# Nanobody variants against a ketosteroid isomerase-like enzyme

The target was a ketosteroid isomerase-like enzyme. Its site spanned strands, neighbouring loops and helical residues, mixing hydrophobic patches with polar and charged groups.

Target sequence: MLKSRHFLFSIIAITGLTAGTCSGIARAQLPEPGVSSAAPNPLTDSTANPGKMLLFQLEARFAKDVEERGGAGFASWFAADGVALGNGKAPLIGKVAIAKSATWSPKDYQLTWTPTDGAMGPSGDMGYTWGHFEGRSRDANGNPVLTSGRYITTWRKEPDGSWKVVLDAGANDAPAVGDCCKLPGS

Starting nanobody (VHH, 124 residues): QVQLQESGGGLVQPGSSLRLSCAASGFTFSHFDLHWVRQAPGKGPEWVSSIDHDGDETNYATSVKGRFSISRDNPSKTLYLQMNSLRPEDSAVYYCAAVINIAFWFFHPIIHYRGQGTQVTVSS

Structure prediction before any mutation:
């Protein structure tokens, strides 16, 4: 079950092996006064973080909806007061503004992403995820265009128990590649 | 079959006005931001103006601001450029371009469709 879905997304061999670093997050078990030294359990230990697992499940559902519905799927995951930030543009404040701007069709542009990490806050009703995104399209000559970068998504549990995006931001790794895309200077 | 077809260019004297049109077919016009780009002989392309997918936001190059006006009519799938007070340096081939409206934080505009261009020549 688990293996077949993740295998389909394992076209990572094409993304190029840039030295991503997982450096320095050493697991430190520092004894504290009064702290039990019970062995870590990935399902109950705070370092295993069941809230992170929930946020990654939300990410998977969000990504599937965007794959199927494009911009409409993207906007539908925002809270009414959600905010989207991006390079070189004014903030999009509110779900209505985001939906008005996010109009792409999945046949014209394929947005995918993979969470790298995240954390749930101590209250259990807000958290964040971050990771790598890729966007695929074609330019006016039919040549493939790839954009990629990093993203962050901030999640909030709404009063009705549903989870929504309240802040979304990203940064591109490099300019898009393809026969494109250059608008002349303004 | 996707088409962007510019029209309305011509030879005019300095100080004249022209109105360019770009008729679109074969794609969902209202899903795209639209741009005018021009290219003079021996020069690189120069961005002129843009209008967002619903017409709420317009932008202009400083060289044309106050003289040119961009507009769109989504029901008729047509983009316009009203060019007033034309100068010899405005002489170029003018192209319309459709830029896919992708997620806000992926700002790197990708020309998805481009027309064949219409010639504007301003000379006395």
């Amino acid at each position: 079950m688990l293996k077949s879905r993740h295998f389909l997304f394992s076209i990572i061999a094409i993304t190029g092996l840039t030295a991503g670093t997982c450096s320095g997050i050493a697991r430190a078990q520092l004894p504290e006064p009064g702290v039990s030294s019970a062995a870590p359990n990935p399902l109950t230990d705070s370092t295993a973080n069941p809230g992170k697992m929930l946020l990654f499940q939300l990410e998977a559902r969000f990504a599937k909806d965007v794959e199927e519905r494009g911009g409409a799927g993207f906007a539908s995951w925002f809270a009414a007061d959600g905010v989207a930030l991006g390079n070189g543009k004014a903030p999009l404040i509110g779900k209505v503004a985001i939906a008005k701007s996010a109009t792409w069709s999945p046949k014209d542009y394929q947005l995918t992403w993979t969470p790298t990490d995240g954390a749930m806050g101590p209250s259990g009703d807000m958290g964040y995820t971050w990771g790598h995104f890729e966007g695929r399209s074609r330019d006016a000559n039919g040549n493939p265009v790839l954009t990629s970068g990093r993203y962050i998504t901030t999640w909030r549990k709404e009063p009705d128990g549903s989870w929504k995006v309240v802040l979304d931001a990203g940064a591109n790794d490099a300019p898009a590649v393809g026969d494109c895309c250059k608008l002349p200077g303004s | 079959q996707v088409q962007l077809q510019e029209s309305g260019g011509g030879l005019v004297q300095p100080g004249s006005s022209l109105r360019l049109s770009c008729a679109a077919s074969g794609f969902t016009f209202s899903h795209f931001d639209l741009h005018w780009v021009r290219q003079a002989p021996g020069k690189g392309p120069e961005w002129v103006s843009s209008i967002d997918h619903d017409g709420d936001e317009t932008n202009y190059a400083t060289s044309v601001k106050g003289r040119f006006s961009i507009s769109r009519d989504n029901p008729s799938k047509t983009l316009y450029l009203q060019m007033n007070s034309l100068r010899p340096e405005d002489s170029a081939v003018y192209y319309c371009a459709a830029v896919i409206n992708i997620a806000f934080w992926f700002f790197h505009p990708i020309i998805h469709y481009r027309g064949q261009g219409t010639q504007v020549t301003v000379s006395s």

All structures and effects on binding described here were computed, not measured. Residues are numbered sequentially along each chain, not by an antibody scheme. Each candidate made its replacements in the parent sequence, the best binder up to that point.

## CDR3 and the end of CDR2

The first candidate, p.Phe106Asp, replaced a CDR3 ring that lay against target Tyr109, Leu111 and Phe133. Computed binding went up, and this became the parent sequence. Asp106 stayed against Phe133 and hydrogen-bonded to target Tyr109, Thr147 and Asn172, probably satisfying polar groups that a phenyl ring could not.

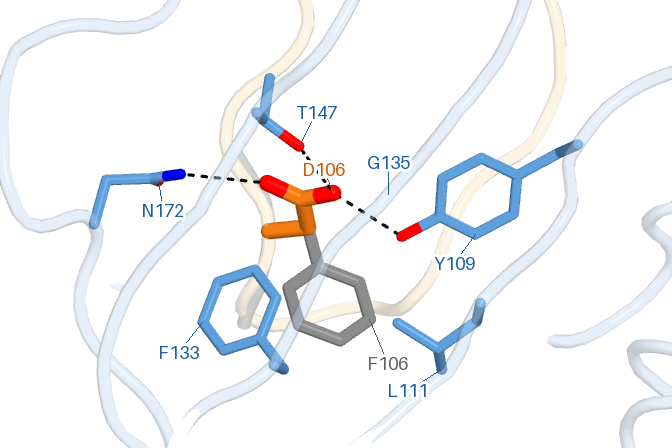
Replacement p.Phe106Asp, with the old side chain gray, the new one orange, and target residues including Tyr109, Phe133, Thr147 and Asn172 blue. The close-ups each come from a single predicted structure, whose polar contacts are dashed; the text counts only contacts that most of the models share.

In p.Pro109Ala, the CDR3 proline had only grazed target Leu183. Predicted binding held level, and the parent sequence stayed. Alanine settled against Leu183 and the binder framework reached target Cys180 and Cys181, to no evident benefit.

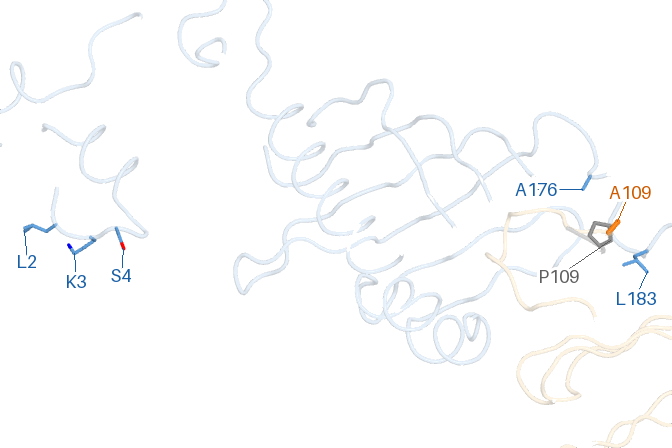
Replacement p.Pro109Ala with target Ala176 and Leu183.

The pair p.Asn59Met + p.His112Gln changed a CDR2 residue without a lasting target contact and a CDR3 histidine hydrogen-bonded to the backbone of target Arg138. It was predicted to diminish binding and was dropped. Met59 found no partner, while Gln112 merely brushed target Arg138 to Ala140. The lost bond was a plausible cause, though neither replacement was tested alone.

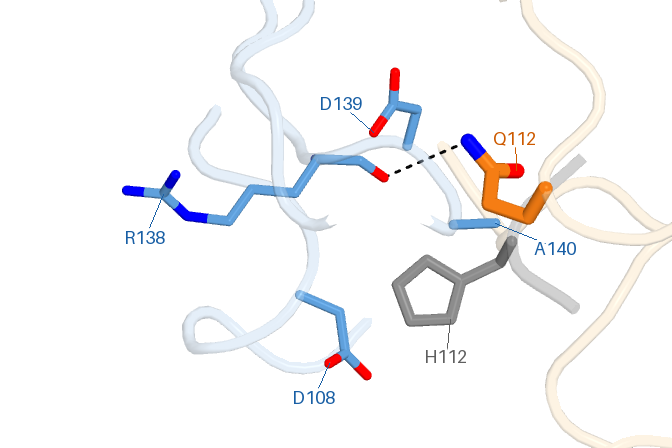
Replacement p.His112Gln with target Asp108, Arg138, Asp139 and Ala140.

Candidate p.Phe104Tyr altered a CDR3 ring resting on target Ala84, Leu85, Gly86, Lys89 and Leu92. Computed binding hardly moved, so phenylalanine stayed. Tyrosine gained a hydrogen bond to the backbone of target Ala90 but left Ala84, perhaps an even trade.

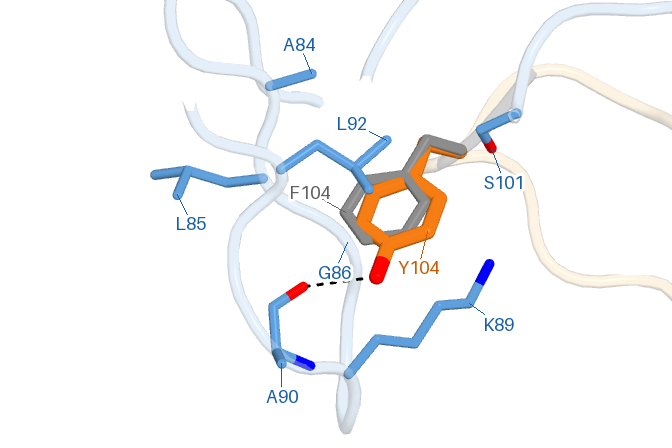
Replacement p.Phe104Tyr with target Ala84, Lys89, Ala90 and Leu92.

## CDR1, CDR2 and the flanks of CDR3

In p.Phe32Arg + p.Pro109Ala, both old contacts were faint: CDR1 Phe32 with target Asp108, and Pro109 with target Leu183. Binding was predicted to stay about the same, and neither replacement was kept. Neither new residue held a contact, and in a shifted pose binder His112 bonded to target Ser137 instead of Arg138.

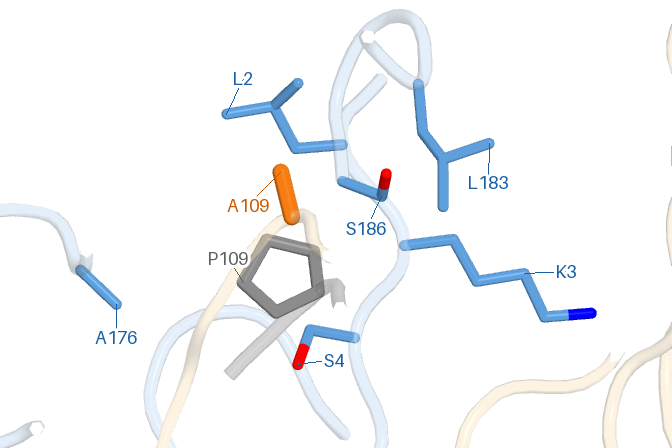
Replacement p.Pro109Ala with target Ala176, Leu183 and Ser186.

Candidate p.Asp54Glu lengthened a CDR2 acid that just reached target Lys100. Computed binding was essentially unchanged, and the parent sequence stood. Glutamate lay more closely against Lys100 as the pose moved, but keeping the same charge probably left little to gain.

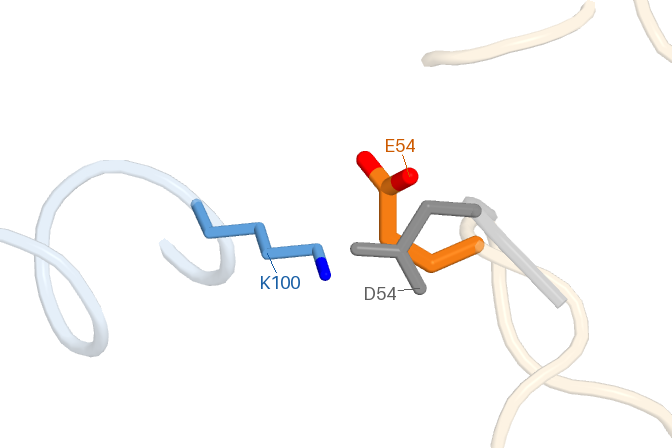
Replacement p.Asp54Glu with target Lys100.

With p.His112Val, the histidine bonded to the backbone of target Arg138 was replaced on its own. Computed binding went down, so histidine remained. Valine only skimmed target Arg138 and Ala140. Its side chain cannot hydrogen-bond, supporting the inference that this position needed a well-placed polar group.

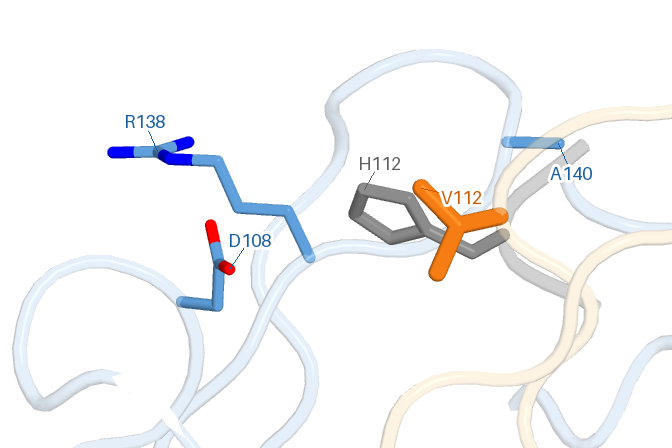
Replacement p.His112Val with target Asp108, Arg138 and Ala140.

Next, p.Asn101Arg exchanged a CDR3 asparagine that hydrogen-bonded to the target backbone at Ser101, Thr103 and Trp104. It was predicted to boost binding and joined Asp106 in the parent sequence. Arginine bonded to target Ser101, while binder Val37 and Phe107 gained contact with target Cys181 and Ser186, respectively. With the backbone bonds lost, the contacts did not readily explain the gain.

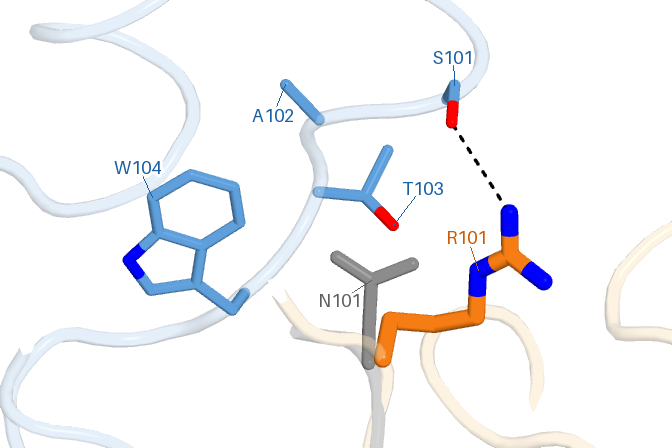
Replacement p.Asn101Arg with target Ser101, Ala102, Thr103 and Trp104.

Candidate p.Phe32Arg revisited, on its own, the CDR1 ring that brushed target Asp108. Computed binding fell, and the candidate was set aside. Arginine formed a salt bridge with Asp108, but binder Ile100 parted from target Tyr109, and binder Phe107 from target Ser186. Those losses may have outweighed the bridge, although the earlier neutral pairing suggested that the cost depended on context.

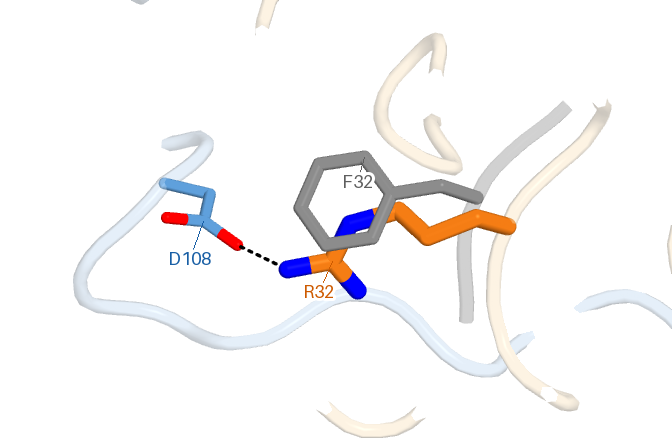
Replacement p.Phe32Arg with target Asp108.

In p.His31Arg + p.His112Glu, both histidines had bonded to the target backbone, His31 of CDR1 at Thr103 and His112 at Arg138. The pair was predicted to diminish binding greatly and was discarded. Arg31 still held Thr103, but Glu112 had no stable partner, the pose shifted, and CDR3 lost contacts with target Tyr109 and Lys89. Repulsion between Glu112 and target Asp108 or Asp139 was possible, though the replacements' effects were not separated.

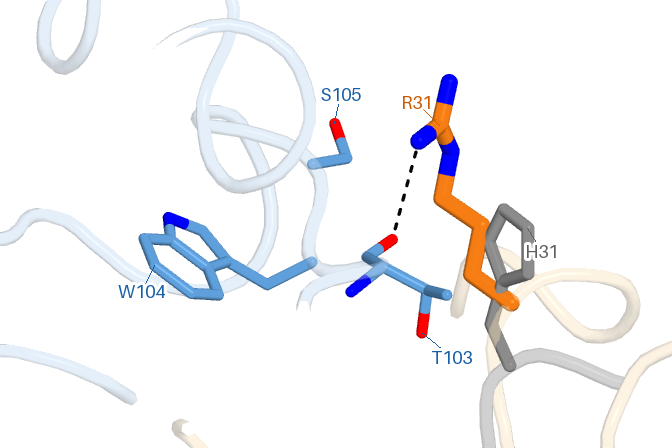
Replacement p.His31Arg with target Thr103, Trp104 and Ser105.

## The CDR3 core

Candidate p.Ile100Tyr put an aromatic ring where isoleucine had leaned on target Tyr109. Computed binding dropped steeply, and the parent sequence was retained. No reliable pose emerged, so crowding by the larger ring remained a guess.

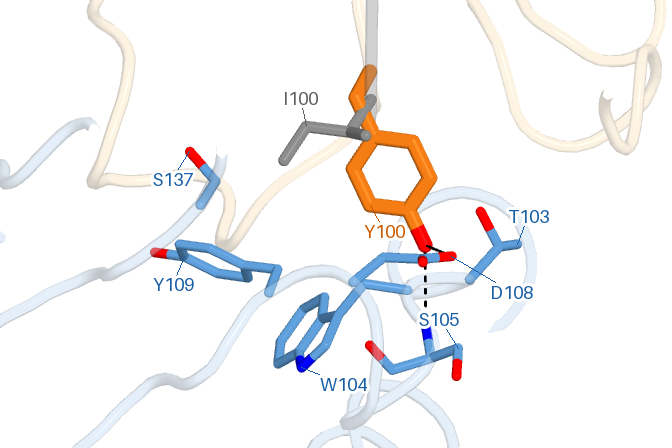
Replacement p.Ile100Tyr with target Trp104, Asp108 and Tyr109.

Before p.Phe107Leu, the ring touched target Gly185 and Ser186, and its backbone bonded to target Asn172. The replacement left predicted binding about level and was not adopted. Leucine kept only the backbone bond in a shifted pose, suggesting that the ring's contacts were dispensable.

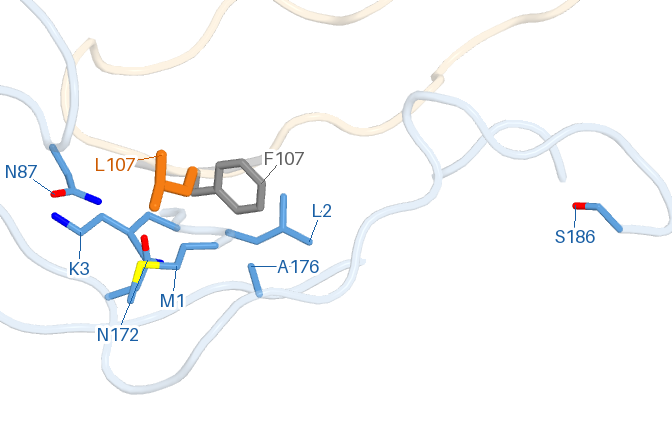
Replacement p.Phe107Leu with target Asn87, Asn172, Ala176 and Ser186.

In p.Phe104Met, a flexible chain replaced the ring on the patch around target Ala84 and Leu92. Computed binding was much the same, and phenylalanine again stayed. Methionine lost the backbone bond to target Lys89 but covered the patch and reached target Pro91, so aromaticity seemed unnecessary.

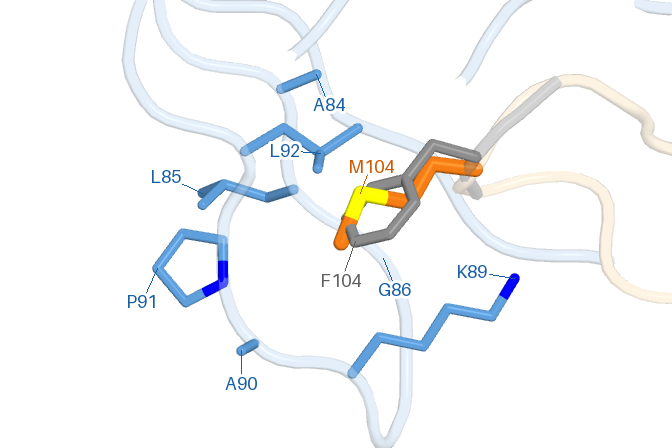
Replacement p.Phe104Met with target Ala84, Lys89, Pro91 and Leu92.

The pair p.Ile100Leu + p.Phe107Asn changed the isoleucine against target Tyr109 and the ring beside target Gly185 and Ser186. Computed binding rose sharply, and both entered the parent sequence. Leu100 contacted target Asp108 as well as Tyr109. Asn107 kept the backbone bond to target Asn172 and added hydrogen bonds to target Lys89 and the Asn87 backbone. A closer fit and new polar pairing could each have contributed, as neither replacement was isolated.

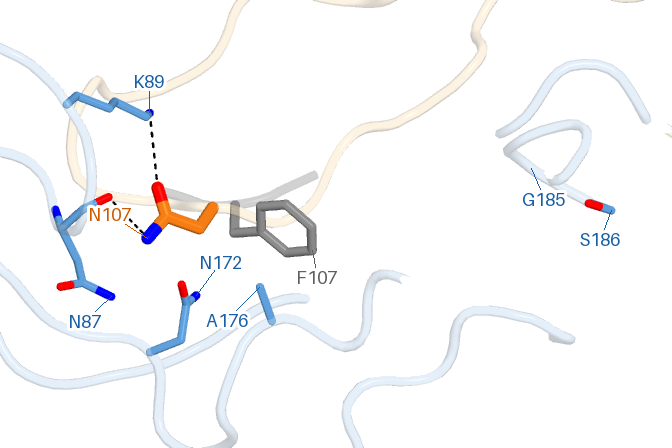
Replacement p.Phe107Asn with target Asn87, Lys89 and Asn172.

## Around target Lys100, Ser101 and Leu92

Candidate p.Arg101Gly + p.Phe104Pro replaced the arginine bonded to target Ser101 and the ring on the Ala84 and Leu92 patch. It was predicted to diminish binding severely and went no further. Glycine only grazed target Thr103, Trp104 and Tyr109, while proline met target Phe74, Ala84 and Leu92. Binder Asn107 also lost its bond to target Lys89. Missing bonds or altered loop flexibility might have been responsible.

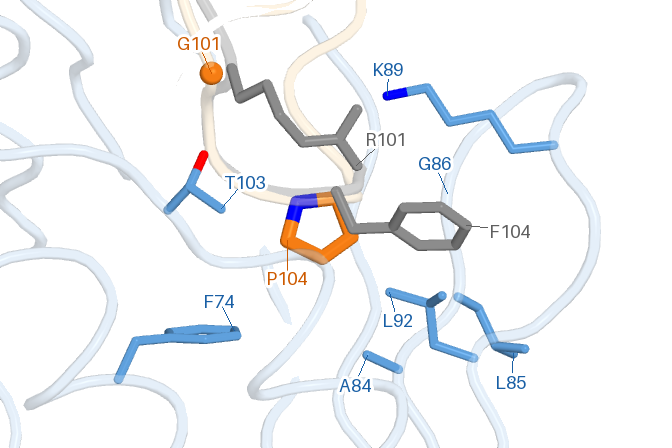
Replacements p.Arg101Gly + p.Phe104Pro with target Phe74, Ala84, Leu92 and Thr103.

In p.Asp56Leu, the CDR2 aspartate had formed a salt bridge with target Lys100. Predicted binding barely changed, and the parent sequence stood. Leucine made no lasting contact, and binder Asp54 lost its own bridge to Lys100. These charge pairs probably added little, as is common where water competes for them.

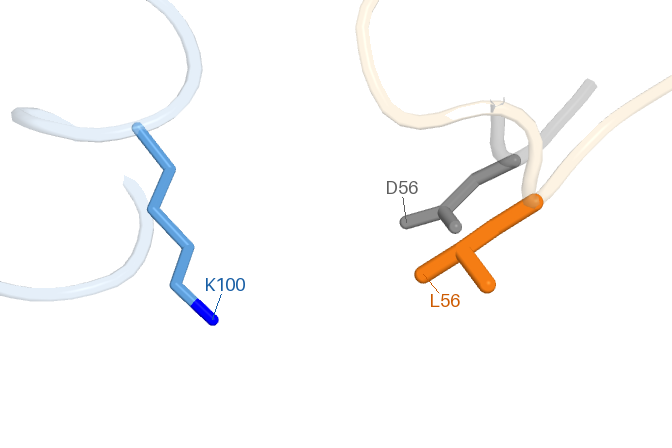
Replacement p.Asp56Leu with target Lys100.

Candidate p.Phe104Pro changed only the ring covering target Ala84, Leu85, Gly86, Lys89 and Leu92. Computed binding held steady, and the replacement was not carried forward. Proline contacted target Phe74, Ala84 and Leu92 and preserved the backbone bond to Lys89. This implicated p.Arg101Gly, alone or together with proline, in the earlier large loss.

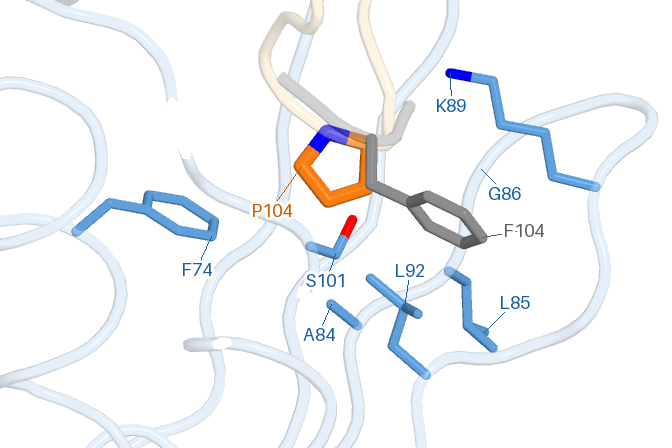
Replacement p.Phe104Pro with target Phe74, Ala84, Lys89 and Leu92.

## The whole interface

The best design was p.Ile100Leu + p.Asn101Arg + p.Phe106Asp + p.Phe107Asn. Its computed binding was far above that of the start, and its interface was modelled with confidence.

Final sequence: QVQLQESGGGLVQPGSSLRLSCAASGFTFSHFDLHWVRQAPGKGPEWVSSIDHDGDETNYATSVKGRFSISRDNPSKTLYLQMNSLRPEDSAVYYCAAVLRIAFWDNHPIIHYRGQGTQVTVSS

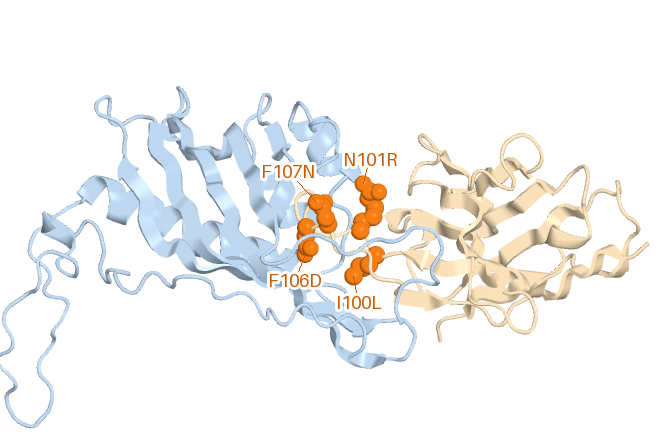
The final complex, with the target pale blue, the binder pale orange, and side chains that differ from the start as orange spheres.

The predictions favor an interface carried by CDR3, with hydrogen-bonding side chains among the hydrophobic ones. On the binder, that means aspartate at 106 facing target Thr147 and Asn172, arginine at 101 facing target Ser101, and histidine at 112 reaching the backbone of target Arg138. They also favor leucine at 100, against target Tyr109, together with asparagine at 107, beside target Asn87 and Lys89.

Binder position 104 accepts varied side chains that cover the patch around target Leu92. Binder Trp105 lay against target Phe133 and bonded to target Asp168, but was never varied. The replacements tried at binder positions 54, 56 and 109 mattered little.

The predictions disfavor tyrosine at binder position 100, giving up histidine at 112 and, probably, glycine at 101. Arginine at 32 was at best neutral, and a new salt bridge alone was no assurance of stronger computed binding.